Biochemist: Which surface does this small helical binder cover on its target, a flagellar FlbD family protein?

Target: MIRLHRLDGSQFVVNGELIETIEATPDTMVRLTNGKVFVVRESVDQVMSRALSYKRAVFEGLVGHPLGILPSRWSNDAEPGEPR

Starting binder: HSPALERADRLYRRLDRRVRAGGADSREARRLIRRMRRAAREFRREQAGSPDPELRRLARLFARVLRESTAVDSILDNAATHIRLAAERLRAQ

The two are predicted to dock like this:
């Protein structure tokens, strides 16, 4: 879980494994695989860094497990949602 | 003063009431979402000629984020945030 801030400063927590894309245009837009989109105050680099730290911790707990076992099933902690 | 932003706000409030009443998957909620997306595009067009770069930016973001959000709770959250920020910016002019 990573903490981010909307443009109005309100904070929220999101599951970093659900992040599909992060882009700056010029504000940072975070799109999740579940159809949610956020515009955040953090930079692309800040979001990436927080998501990477989370993924590292998850990977260390899962070494030798789903990510390597079912290559046709990505995101072994959760199946990809339907498109949209 | 922005007629498109006022319309988007009215549609947001109607959608929010519908969703709180348990109608998030209703035909009415879908119509309100489509109309709110249209109002956001109209607001972007209104503000395209604005001398205020922040209003131009907020209007583009509003239209884009409503187009790309498909979850109803995300649509409501983004509408509330961007409508408020745009309205505050308009009043400060």

Structural biologist: It covers several strands and their adjoining loops, using its third and fourth helices and the loop between them. The target's Leu7, Met29, Val37 and Val39 offer nonpolar surface, alongside the charged Arg6, Asp8, Glu23, Asp27, Arg31 and Lys36. All structures and binding outcomes here are computed, and none is measured.

Biochemist: Would you expect the binder replacement L85I to loosen its hold on the target?

Structural biologist: No, the predicted hold is about the same. Leu85, in the fourth helix, rests against the target's Leu7 and Asp8. Isoleucine keeps only the Leu7 contact, which seems to suffice. The starting design remains the current lead.

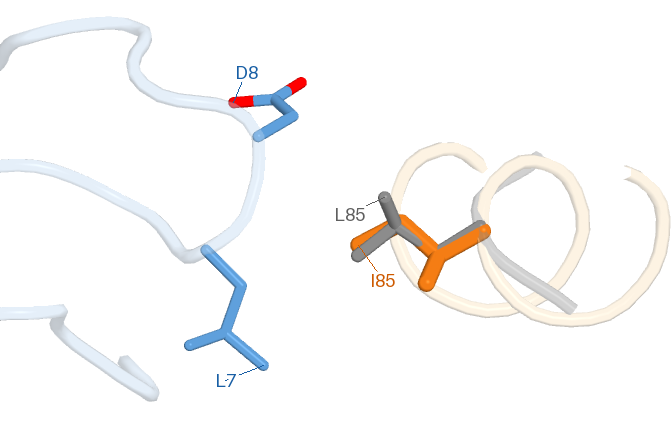
L85I beside the target's Leu7 and Asp8, with the old side chain gray, the new one orange and target residues blue. In every panel, a dashed line is a polar contact in that particular model; the text goes by what most predictions agree on, which may be fewer bonds.

Biochemist: Does the variant with R57Q and L61Q bind less well than the current lead?

Structural biologist: Yes, far less well in the prediction, so it is dropped. In the third helix, Arg57 forms a salt bridge with the target's Asp27, while Leu61 lies against Asp27 and Val39. The variant has no reliable modelled placement. Losing a charge and a hydrophobic side chain together may undo this end of the interface.

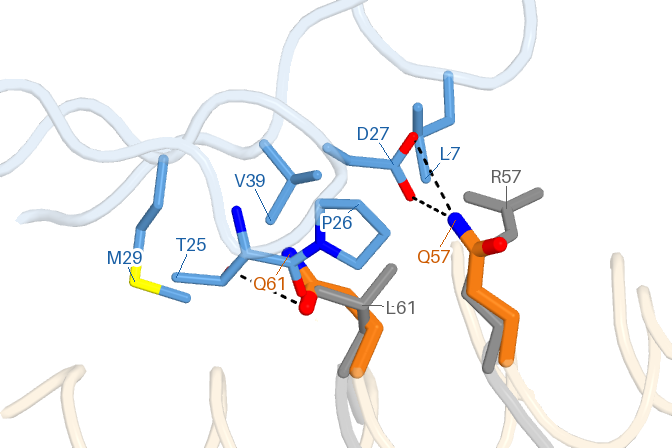
R57Q and L61Q, with target residues including Asp27, Met29 and Val39.

Biochemist: Predict the consequence of A71D with S74N for target engagement.

Structural biologist: Probably stronger engagement, and this becomes the current lead. In the loop, Ala71 makes a backbone hydrogen bond with the target's Gly35, whereas Asp71 leans against the target's Lys36. Asn74, in the fourth helix, keeps serine's contact with Lys36 and its hydrogen bond to the Val37 backbone. An acid near that lysine may help, but the binder's Asp73 loses its salt bridge to it, and neither replacement can be credited alone.

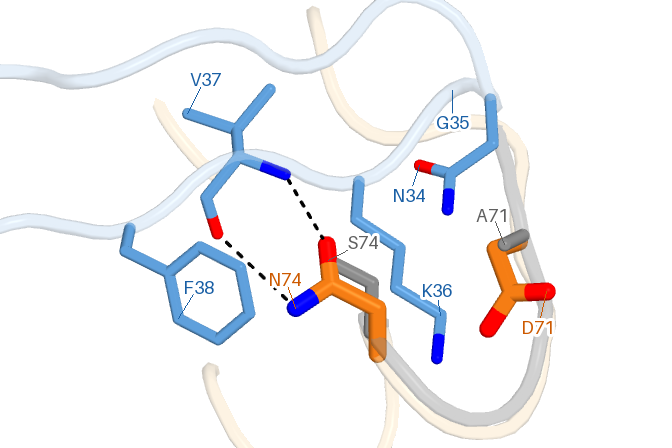
A71D and S74N along the target's Asn34 to Phe38.

Biochemist: Would the L55I variant bind less well than the current lead?

Structural biologist: No, it is expected to bind about as well. Position 55, in the third helix, has no lasting contact with the target as leucine or isoleucine, which probably explains the tolerance. Leu55 stays.

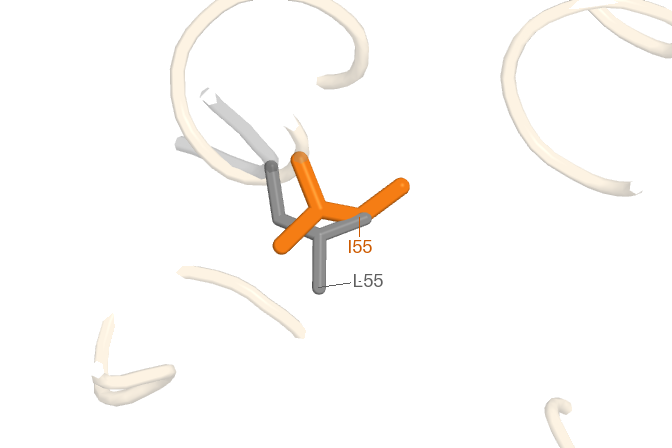
L55I, with no target residue near enough to be drawn.

Biochemist: Would you expect T70H with D71W to loosen the hold?

Structural biologist: Yes, the predicted hold is much looser, and neither is kept. Thr70 hydrogen-bonds with the target's Gly35, backbone to backbone, and Asp71 sits against Lys36. The variant cannot be placed with confidence. Bulky rings may prevent the loop from lying so close to the strand.

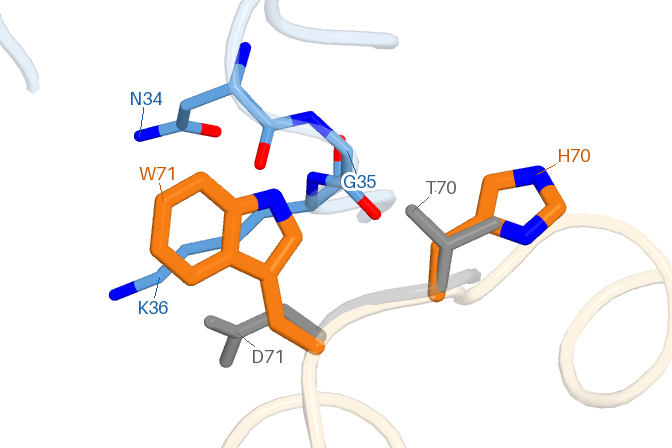
T70H and D71W laid onto the earlier design's pose, near the target's Asn34, Gly35 and Lys36.

Biochemist: Does the variant with S69N and N78T bind less well?

Structural biologist: Yes, the model has it binding far less well. In the loop, Ser69 touches the target's Val37; asparagine adds contact with Lys36 and a hydrogen bond to the Val37 backbone. In the fourth helix, Asn78 loses its own bond to that backbone, as threonine only grazes Val37. The new bond may be a poor substitute, though either replacement could be responsible. Both are discarded.

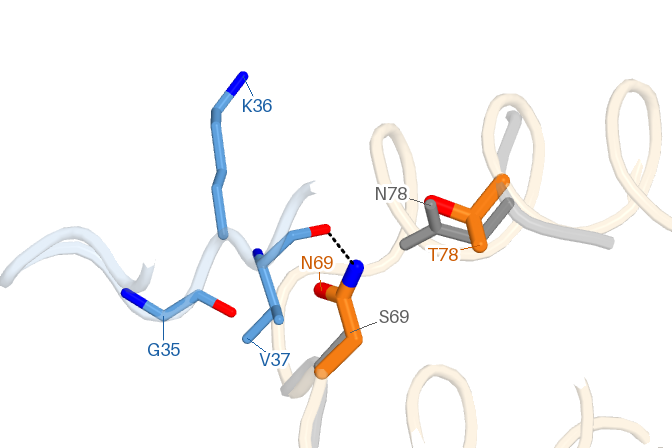
S69N and N78T beside the target's Gly35, Lys36 and Val37.

Biochemist: What consequence do you predict for R35E in this round?

Structural biologist: Probably no change in engagement. The binder's position 35 is in the second helix, where neither arginine nor glutamate makes steady contact with the target, so reversing the charge seems to matter little. The current lead stands.

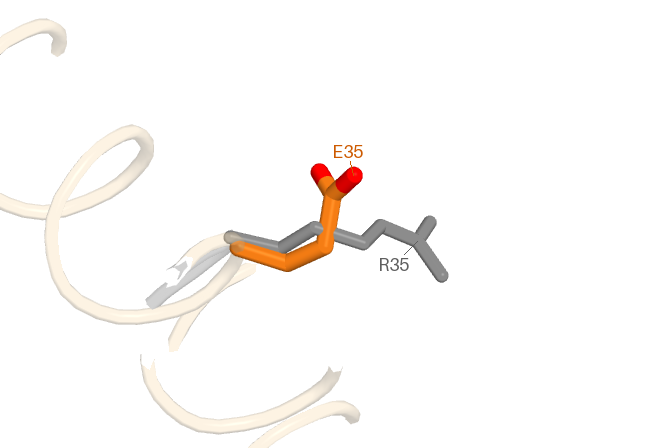
R35E, with no target residue within drawing range.

Biochemist: Would the E68I variant bind less well?

Structural biologist: Yes, less well by prediction. Glu68, in the third helix, lies against the target's Arg31 and forms a salt bridge with it. Isoleucine touches Arg31 and Val37 but offers no charge, and the extra nonpolar contact apparently fails to compensate. Glu68 stays.

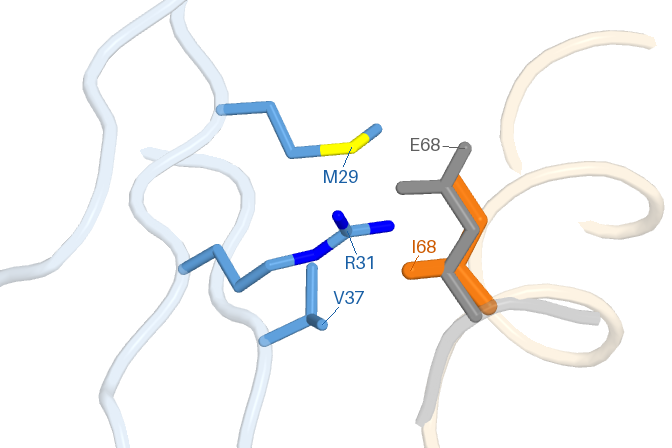
E68I among the target's Met29, Arg31 and Val37.

Biochemist: Would you expect D71R with L85A to loosen the hold?

Structural biologist: Yes, the computed hold is far looser. Arg71 gains a hydrogen bond to the backbone of the target's Asn34, but puts a positive charge beside Lys36, where aspartate had been. The binder's Thr70 also loses its bond to Gly35. Ala85 gives up leucine's contact with the target's Asp8 and scarcely reaches Leu7. Repulsion and lost packing could both contribute, and the pair is dropped.

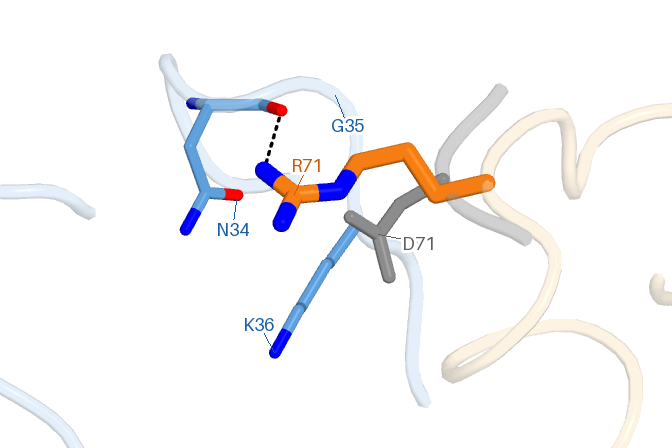
D71R near the target's Asn34, Gly35 and Lys36.

Biochemist: Does the variant with D77S and R84W bind less well than the current lead?

Structural biologist: Yes, its predicted binding is weaker, so it is set aside. Both sit in the fourth helix. Asp77 only brushes the target's Arg6, and serine makes no steady contact. Trp84 lies against the target's Asp8 but cannot make arginine's salt bridge with it. That seems the likelier cost, although this round does not separate them.

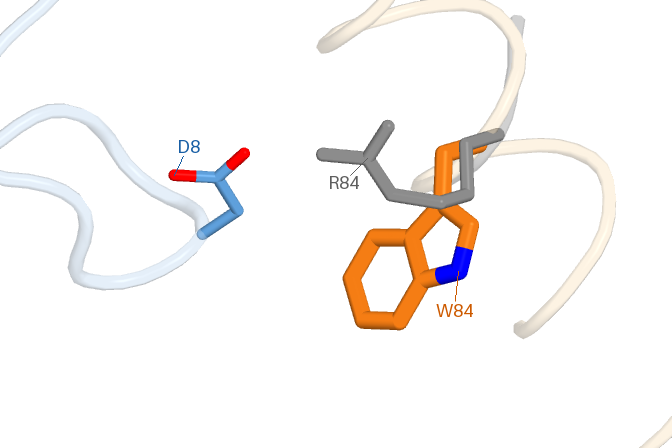
R84W next to the target's Asp8.

Biochemist: Predict the consequence of N74S with T81K.

Structural biologist: Probably much weaker engagement, and neither is carried forward. Ser74 makes the same kinds of contact as asparagine with the target's Lys36 and Val37. Further along the fourth helix, Thr81 rests on the target's Asp8, whereas lysine lies against the positively charged Arg6. Repulsion is plausible, but undoing the earlier replacement at 74 may also count.

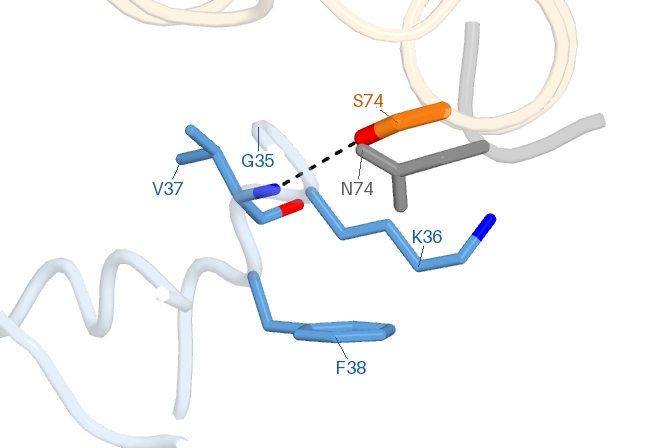
N74S along the target's Gly35 to Phe38.

Biochemist: Would the L61N variant bind less well?

Structural biologist: Yes, it is modelled as a weaker binder. Asparagine hydrogen-bonds to the target's Asp27 but loses leucine's packing against Asp27 and Val39. Nearby binder arginines gain contacts with the target's Thr25 and Pro26, yet covering the nonpolar valine seems to be worth more. Leu61 is retained.

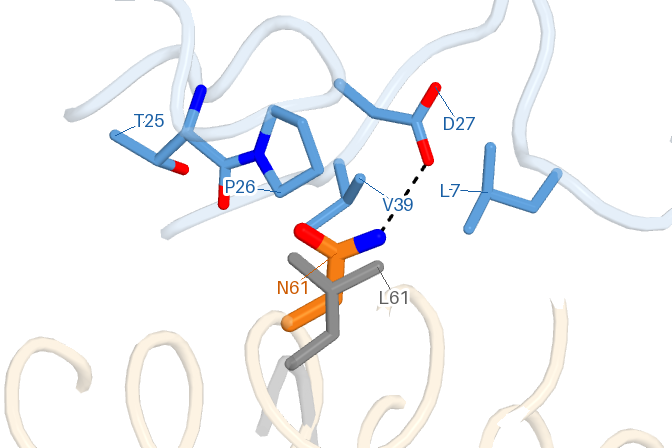
L61N with target residues including Pro26, Asp27 and Val39.

Biochemist: Would you expect R64N to loosen the hold?

Structural biologist: Yes, it loosens in the prediction. From the third helix, Arg64 lies across the target's Met29 and forms a salt bridge with Glu23. Short, neutral asparagine loses the bridge and hardly meets Met29, suggesting that both reach and charge matter. Arg64 stays.

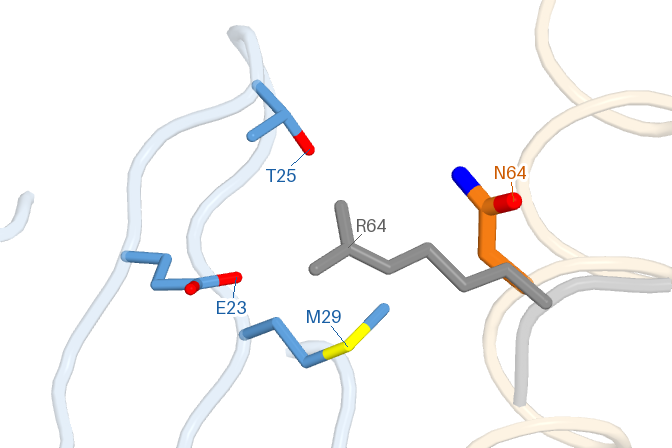
R64N near the target's Glu23, Thr25 and Met29.

Biochemist: Does the H82F variant bind less well than the current lead?

Structural biologist: No, it is predicted to bind better and becomes the current lead. His82, in the fourth helix, only skims the target's Leu7 and Val39, while phenylalanine packs against both. Its larger, nonpolar ring probably suits this hydrophobic patch. The binder's Ser69 also gains a hydrogen bond to the backbone of the target's Gly35.

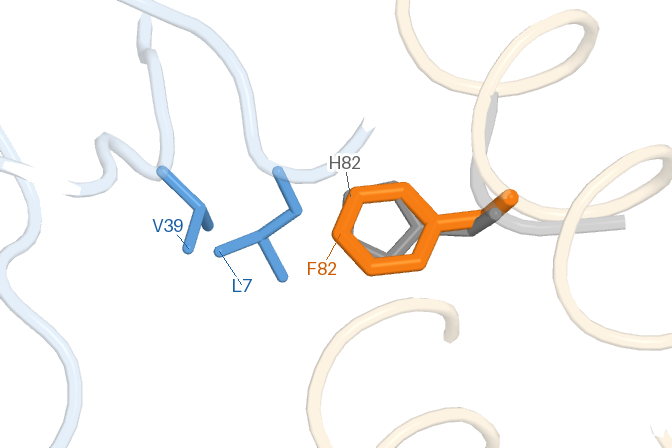
H82F beside the target's Leu7 and Val39.

Biochemist: What do you predict for engagement with V65I and E68Y?

Structural biologist: Probably weaker engagement, so both are dropped. Val65, in the third helix, lightly touches the target's Met29, Val37 and Val39; isoleucine settles against Val37 and Phe38. Tyr68 lies on Met29 and Arg31 but loses glutamate's salt bridge and backbone hydrogen bond to Arg31. That echoes E68I, although the binder's Leu85 and Ser69 also lose contacts, and V65I may contribute.

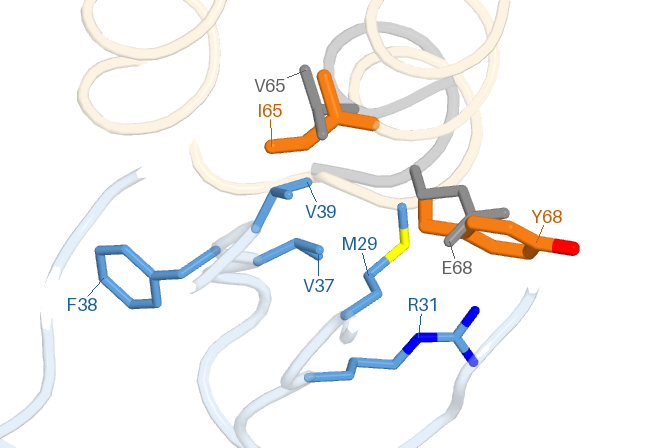
V65I and E68Y with the target's Met29, Arg31 and Val37 to Val39.

Biochemist: Would the variant with V65Y and R84N bind less well?

Structural biologist: Yes, far less well according to the model. Tyr65 trades valine's light contacts for packing on the target's Val37 and a hydrogen bond to its backbone. However, the binder's Leu61 loses touch with Val39, and Ser69 with Gly35 and Val37, perhaps through crowding. Asn84 also forfeits the salt bridge to the target's Asp8. Either replacement could drive the loss, and neither is kept.

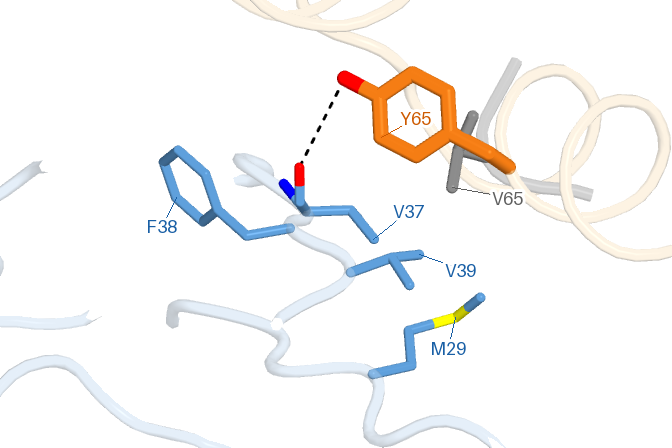
V65Y near the target's Met29, Val37, Phe38 and Val39.

Biochemist: Would you expect L61I to loosen the hold?

Structural biologist: Yes, the predicted hold is looser. Isoleucine still packs against the target's Asp27 and Val39, so the contacts do not explain it. Branching close to the backbone may suit the site or the helix less well. Leu61 stays.

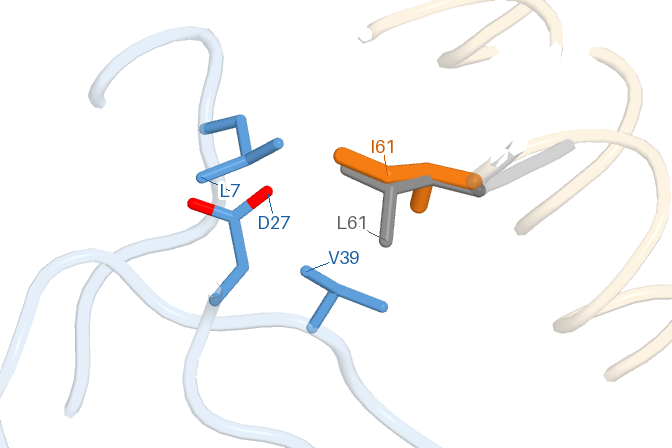
L61I with the target's Leu7, Asp27 and Val39.

Biochemist: Which design comes out best overall?

Structural biologist: The one carrying A71D, S74N and H82F. It is predicted to bind far better than the start, with a confidently modelled interface.

Final binder: HSPALERADRLYRRLDRRVRAGGADSREARRLIRRMRRAAREFRREQAGSPDPELRRLARLFARVLRESTDVDNILDNAATFIRLAAERLRAQ

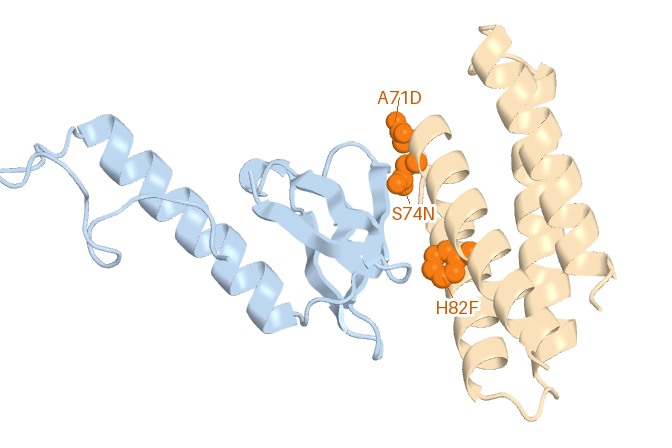
The whole final complex, with the target pale blue, the binder pale orange and side chains that differ from the start as orange spheres.

Biochemist: What does this target want from a binder?

Structural biologist: The predictions favor nonpolar cover for the target's Leu7 and Val39, supplied by the binder's Leu61, Phe82 and a leucine or isoleucine at 85. Around that, they favor complementary charges: the binder's Arg64 to Glu23 and Glu68 to Arg31, and probably Arg57 to Asp27 and Arg84 to Asp8, which change only in paired replacements. Along the target's Gly35 to Val37, they favor compact polar binder residues, with Ser69, Thr70, Asn74 and Asn78 bonding to the backbone and Asp71 beside Lys36.

They disfavor polar residues or isoleucine at binder position 61, and trading salt bridges for packing alone. With less certainty, since these come from pairs, they argue against bulky rings at 65, 70 and 71, and positive charges beside the target's Arg6 or Lys36.